# Designing a minibinder against KIAA1798 protein

The target is KIAA1798 protein: GSSGSSGVKPPHGFQKKMKLEVVDKRNPMFIRVATVADTDDHRVKVHFDGWNNCYDYWIDADSPDIHPVGWCSKTGHPLQPPLSPLELMEASEHGGCSTPGSGPSSG

The starting binder is: MSDEEALAELFRLLAAGDYDGLARFFRERASPSQKRFLLRRLRADREFAENAPYPSEELRRRVVRKYERAIEAAERVLAEQ

All structures and outcomes here come from computation, with nothing measured in the laboratory.

## 1. Binder positions 8 and 15

What happens if we change A to E at position 8 and A to D at position 15? Predicted affinity is about the same, so the starting design remains the reference, our best so far. In helix 1, E8 rests on target P28 as alanine did. A15 only grazed target P64, whereas D15 forms a salt bridge with target K25 but sits near target D65. Attraction and repulsion may cancel.

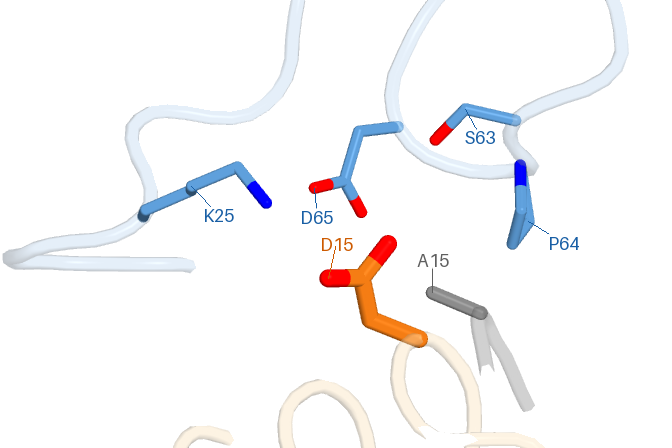
A to D at position 15 beside target K25 and D65, with the old side chain gray, the new one orange and target residues blue. Each close-up shows one of several predicted models, with close polar atoms joined by dashes; the discussion ignores those that don't recur across predictions.

## 2. Binder positions 14 and 66

How about L to I at position 14 with K to D at position 66? The modelled interaction gets weaker. In the reference, L14 lies against target P64, while K66 in helix 4 makes a salt bridge to target D62 and a hydrogen bond to its backbone. This design cannot be placed reliably, so repulsion between the aspartates is only a plausible cause.

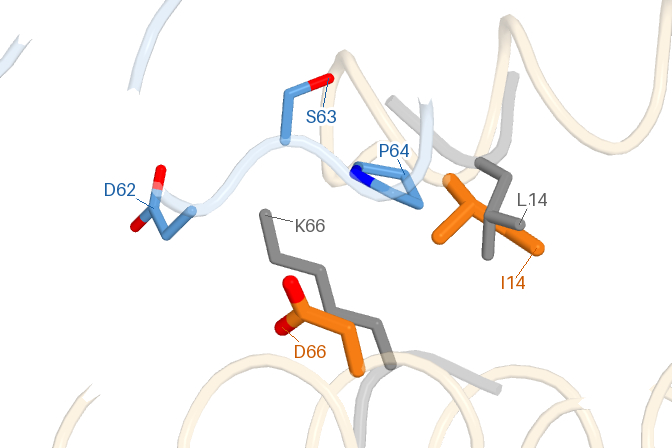
K to D at position 66 and L to I at position 14, near target D62 and P64.

## 3. Binder positions 63 and 66

What do you expect from V to L at position 63 and K to E at position 66? Predicted affinity is far lower, and the binding arrangement is uncertain. Both original residues contact target D62. An acid again replaces the lysine, which suggests a charge mismatch, although the larger leucine could contribute.

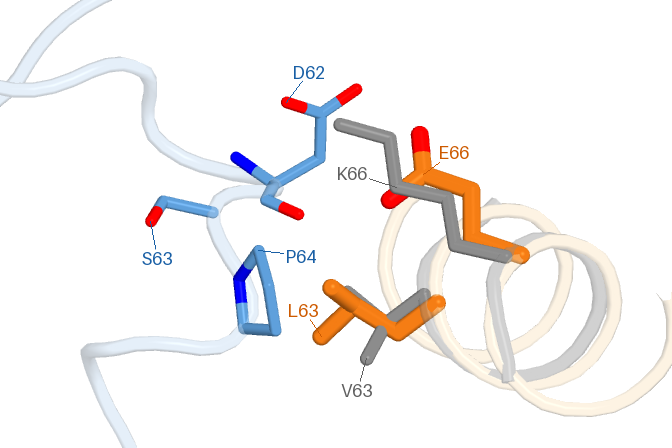
V to L at position 63 and K to E at position 66, overlaid on the reference pose near target D62.

## 4. Binder positions 7 and 8

Does anything follow from L to I at position 7 and A to G at position 8? The modelled interaction holds steady. Their respective contacts with target M29 and P28 fade, while binder R41 gains packing and a hydrogen bond with target H77, perhaps in compensation.

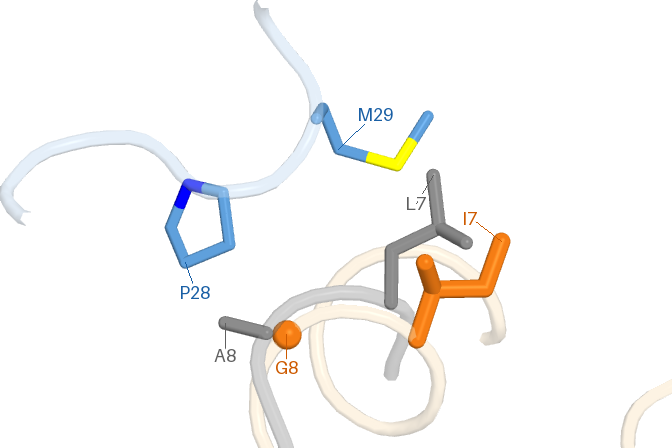
L to I at position 7 and A to G at position 8, beside target P28 and M29.

## 5. Binder positions 22 and 76

And L to M at position 22 with R to K at position 76? Predicted affinity hardly moves. These positions, in helices 2 and 4, have no lasting target contact before or after. Elsewhere, binder S56 gains a hydrogen bond to the backbone of target P11, without evident benefit.

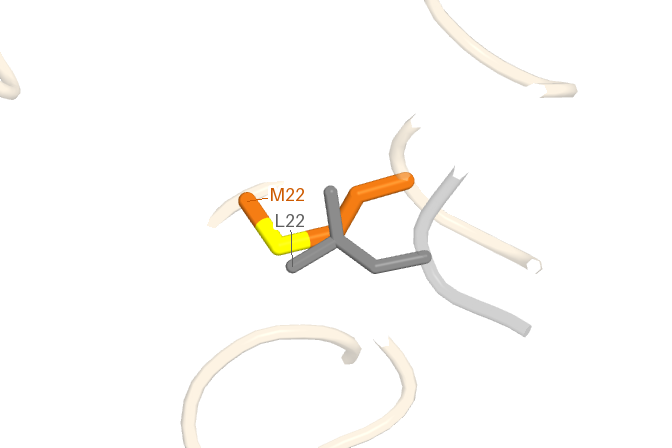
L to M at position 22, with no target residue close enough to draw.

## 6. Binder positions 4 and 7

What comes of E to M at position 4 and L to T at position 7? There is little change in the modelled interaction. M4 lies against target M29 as the glutamate did, while T7 gives up leucine's contact with that residue. We keep the reference.

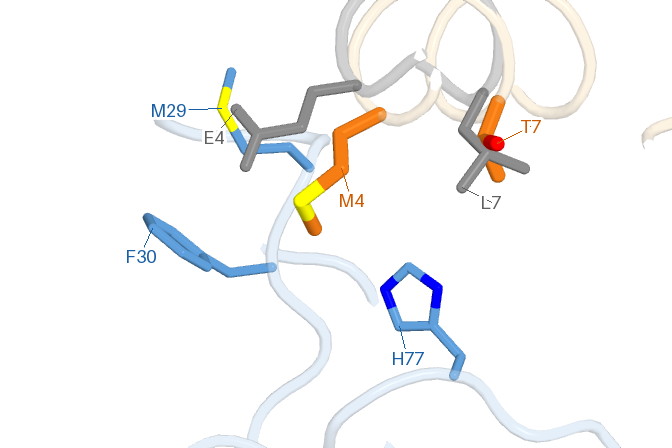
E to M at position 4 and L to T at position 7 near target M29, with the old binder overlaid on the new pose.

## 7. Binder positions 54 and 62

Where do Y to E at position 54 and R to T at position 62 take us? To a much weaker modelled interaction, with no dependable placement. In the reference, loop residue Y54 rests on target P68, and R62 forms a salt bridge with target D62. Losing the aromatic ring, the positive charge or both could be responsible.

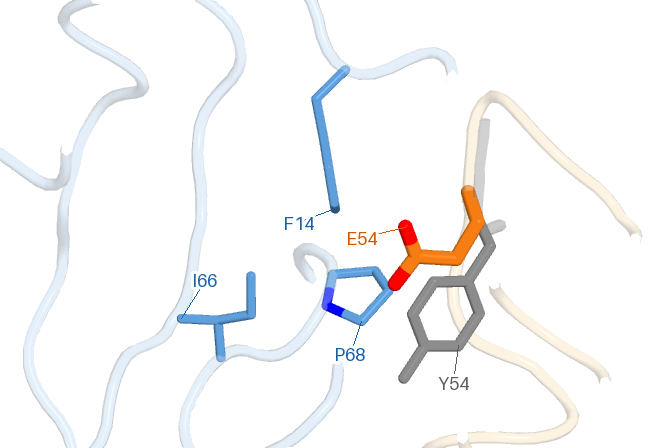
Y to E at position 54, overlaid on the reference pose near target F14, I66 and P68.

## 8. Binder positions 11 and 55

What if we make F to D at position 11 and P to L at position 55? Predicted affinity drops sharply, and the new contacts are uncertain. F11 originally meets target V23, and P55 fits against target G13 and F14. Aspartate probably suits a nonpolar surface poorly, and removing proline may loosen the loop.

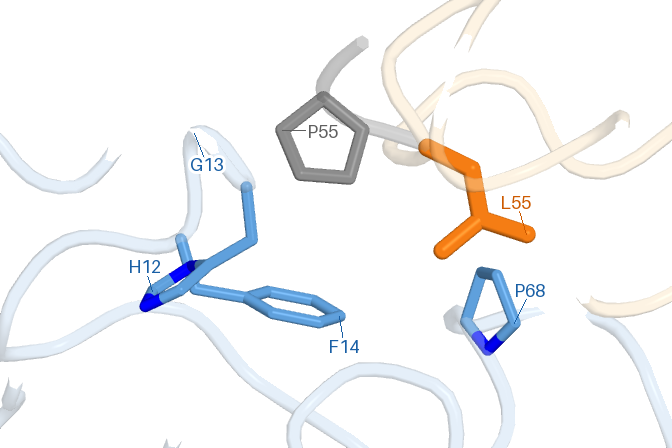
P to L at position 55, overlaid on the reference pose near target G13 and F14.

## 9. Binder positions 53 and 55

How does the design fare with P to A at position 53 and P to I at position 55? Its modelled interaction is weaker, and no trustworthy pose emerges. Reference P53 touches target P68, while P55 meets target G13 and F14. Proline restricts the backbone, so these residues may hold the loop in a matching shape.

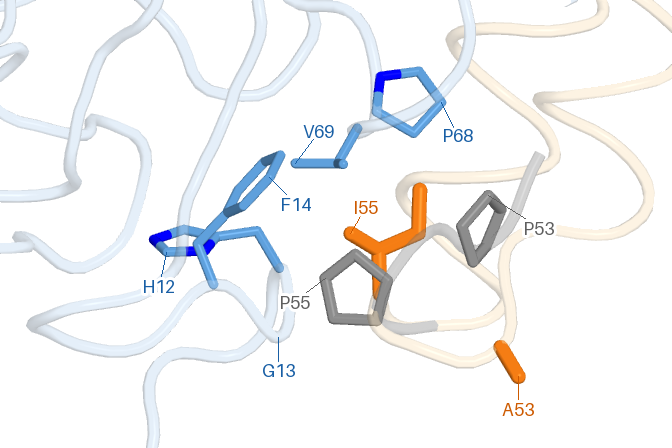
P to A at position 53 and P to I at position 55, near target G13, F14 and P68.

## 10. Binder positions 4 and 7

What about E to K at position 4 and L to F at position 7? Predicted affinity stays level. K4 leaves target M29 and just brushes N27, while the larger F7 covers target P28 as well as M29. One change may offset the other.

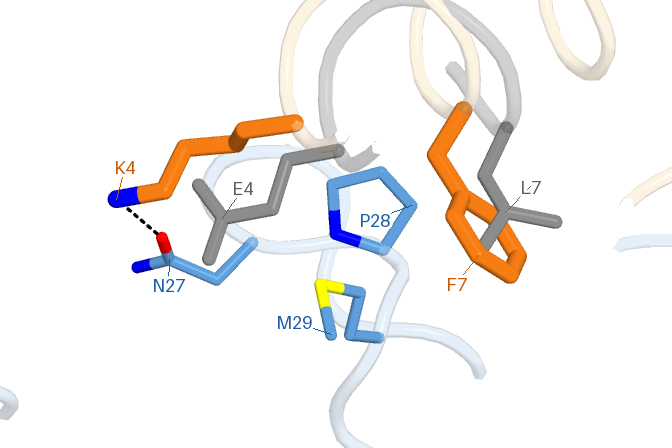
E to K at position 4 and L to F at position 7, beside target N27, P28 and M29.

## 11. Binder positions 8 and 44

What is your guess for A to G at position 8 with A to K at position 44? The modelled interaction gets stronger, and this becomes the reference. In helix 3, the long K44 settles against target T75, which alanine scarcely reached. G8 eases off target P28, and binder R41 hydrogen-bonds to target H77. Design 4 shares the glycine and that bond without a gain, which hints at lysine's contribution but does not isolate it.

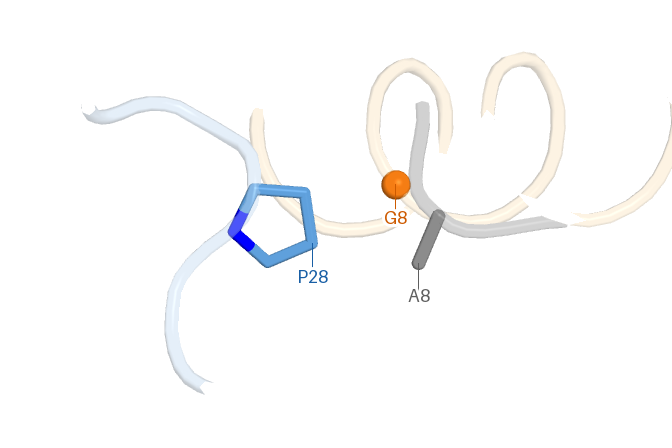
A to G at position 8, beside target P28.

## 12. Binder positions 7 and 53

Which way do L to Y at position 7 and P to L at position 53 move things? Predicted affinity is lower. Y7 keeps the contact with target M29, but binder E4 loses its own, and L53 only skims target P68. Poorer packing at either site could explain this.

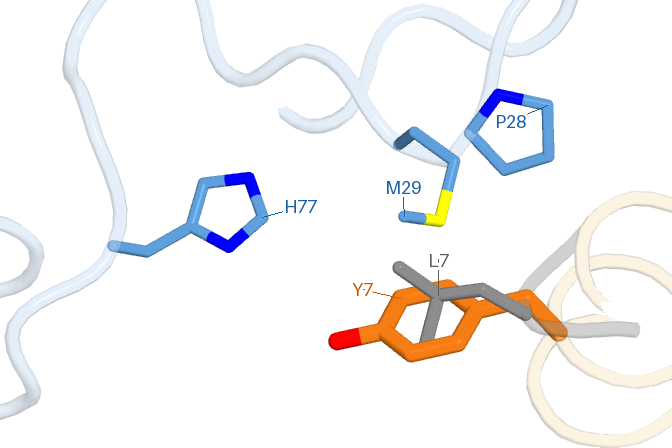
L to Y at position 7, near target P28, M29 and H77.

## 13. Binder positions 53 and 62

What follows from P to F at position 53 and R to N at position 62? The modelled interaction weakens. Despite its size, F53 hardly reaches target P68, where proline sat snugly. Neutral N62 still touches target D62 but loses the salt bridge. Both losses may matter.

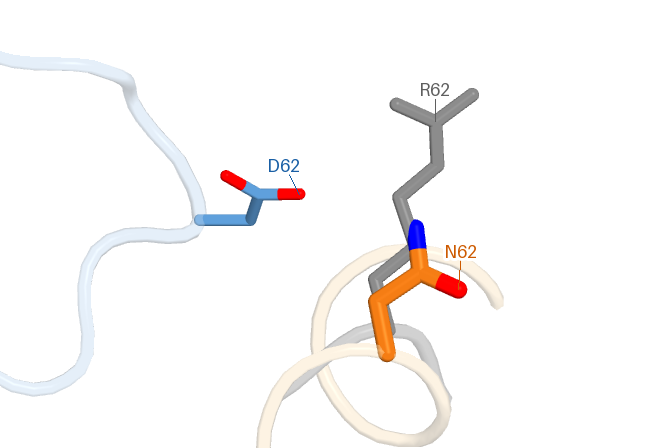
R to N at binder position 62, beside target D62.

## 14. Binder positions 41 and 50

How would you judge R to M at position 41 with E to R at position 50? Predicted affinity is far higher, giving a new reference. M41 trades arginine's hydrogen bond with target H77 for packing against it. Binder L7 also reaches H77, binder F11 meets target W71, and binder Y67 hydrogen-bonds to target H67, though binder E4 leaves target M29.

Flexible, nonpolar methionine may help the binder settle around these rings. Position 50, also in helix 3, has no stable contact either way, but an indirect role remains possible.

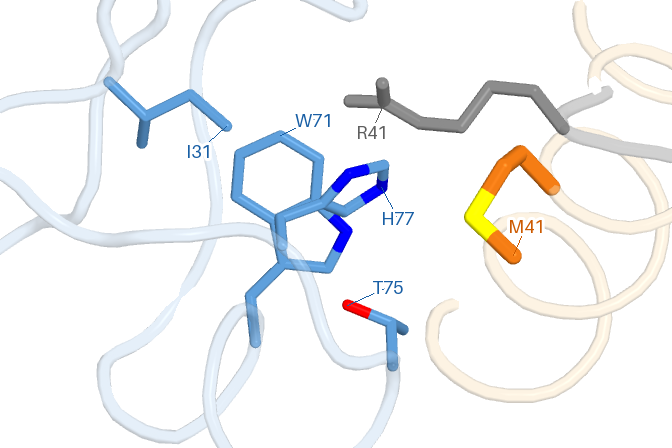
R to M at position 41, near target I31, W71, T75 and H77.

## 15. Binder positions 4 and 59

What do E to M at position 4 and L to I at position 59 bring? A stronger modelled interaction, so both edits enter the reference. Where E4 grazed target M29, M4 lies against both M29 and P78, plausibly a better nonpolar match. I59 exchanges target F14 for H12 while keeping A61 and D62, and binder S56 also meets H12. Either edit could be responsible.

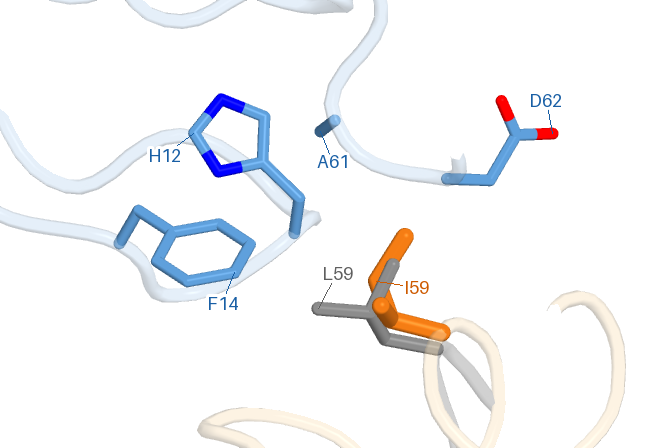
L to I at position 59, among target H12, F14, A61 and D62.

## 16. Binder positions 8 and 11

And if we try G to N at position 8 with F to Y at position 11? Predicted affinity is much lower. N8 gains contact with target P28, but Y11 loses target V23, I31 and W71, keeping P28 and H77 and hydrogen-bonding to the latter. Other packing around target H77 and P78 is lost too, despite gains along binder helix 4. The added hydroxyl may displace the ring from its nonpolar seat.

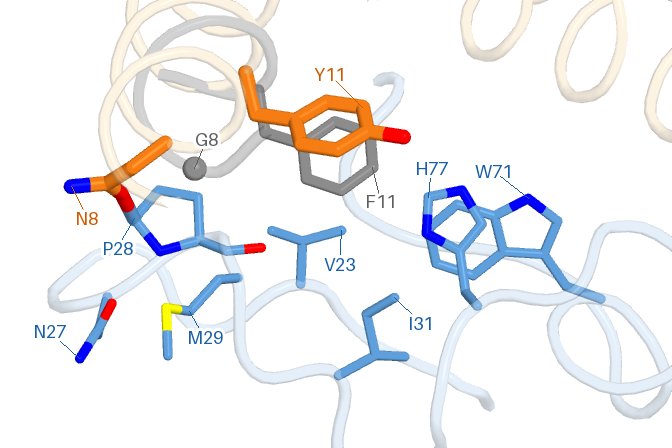
F to Y at position 11 and G to N at position 8, near target V23, P28, I31, W71 and H77.

## 17. Binder positions 4 and 11

What results from M to D at position 4 and F to I at position 11? The modelled interaction gets weaker. D4 loses target P78 and nearly leaves M29. I11 retains target V23 and P28 but misses I31, W71 and H77, and binder D45 loses its hydrogen bond to W71. New contacts elsewhere apparently cannot make up for the shorter side chains.

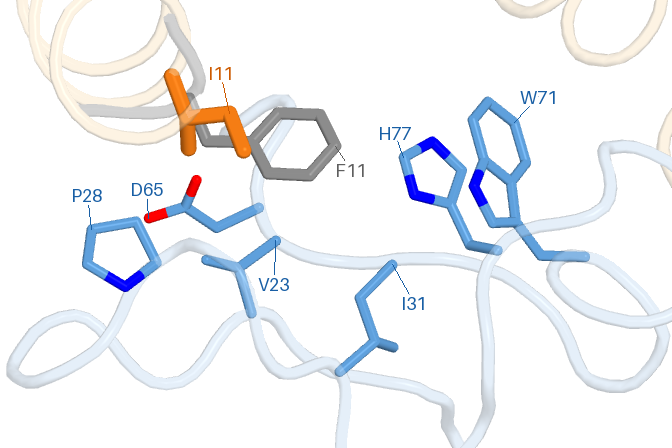
F to I at position 11, near target V23, P28, I31, W71 and H77.

## 18. Binder positions 7 and 48

What would you predict for L to D at position 7 and F to T at position 48? Predicted affinity is essentially unchanged, and the reference stays. D7 leaves target H77, while T48 loses target P68 and G70 but keeps W71, K74 and T75. Binder A49 and Y67 gain contact with W71, perhaps offsetting these losses and others at binder M4, F11 and D45.

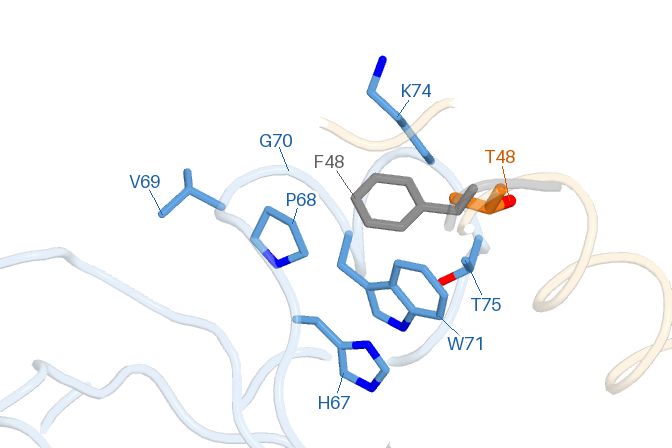
F to T at position 48, near target P68, G70, W71, K74 and T75.

## What this target wants

The best design overall is design 15, with far higher predicted affinity than the start and a confidently modelled interface. It carries M4, G8, M41, K44, R50 and I59: MSDMEALGELFRLLAAGDYDGLARFFRERASPSQKRFLLRMLRKDREFARNAPYPSEEIRRRVVRKYERAIEAAERVLAEQ

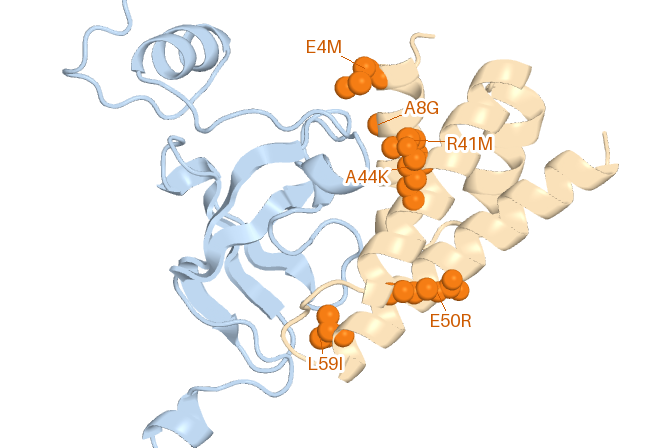
The final complex, with the target pale blue, the binder pale orange and side chains that differ from the start as orange spheres.

Because the edits come in pairs, preferences at single positions are inferences. The predictions favor nonpolar packing around target W71 and H77, with phenylalanine at binder position 11 and methionine at 41. Nearby, they favor binder M4 against target M29 and P78, and binder K44 against target T75. Binder D45 supplies hydrogen bonds to both W71 and H77.

In the binder's loop, they favor keeping P53 and Y54 against target P68, and P55 against target G13 and F14. Facing target D62, they favor positive side chains at binder positions 62 and 66, alongside nonpolar I59 and V63.

Binder positions 7 and 48 appear more tolerant. The predictions argue against acids at 66, replacing the loop prolines, removing the charge at 62, and smaller or more polar residues at 11.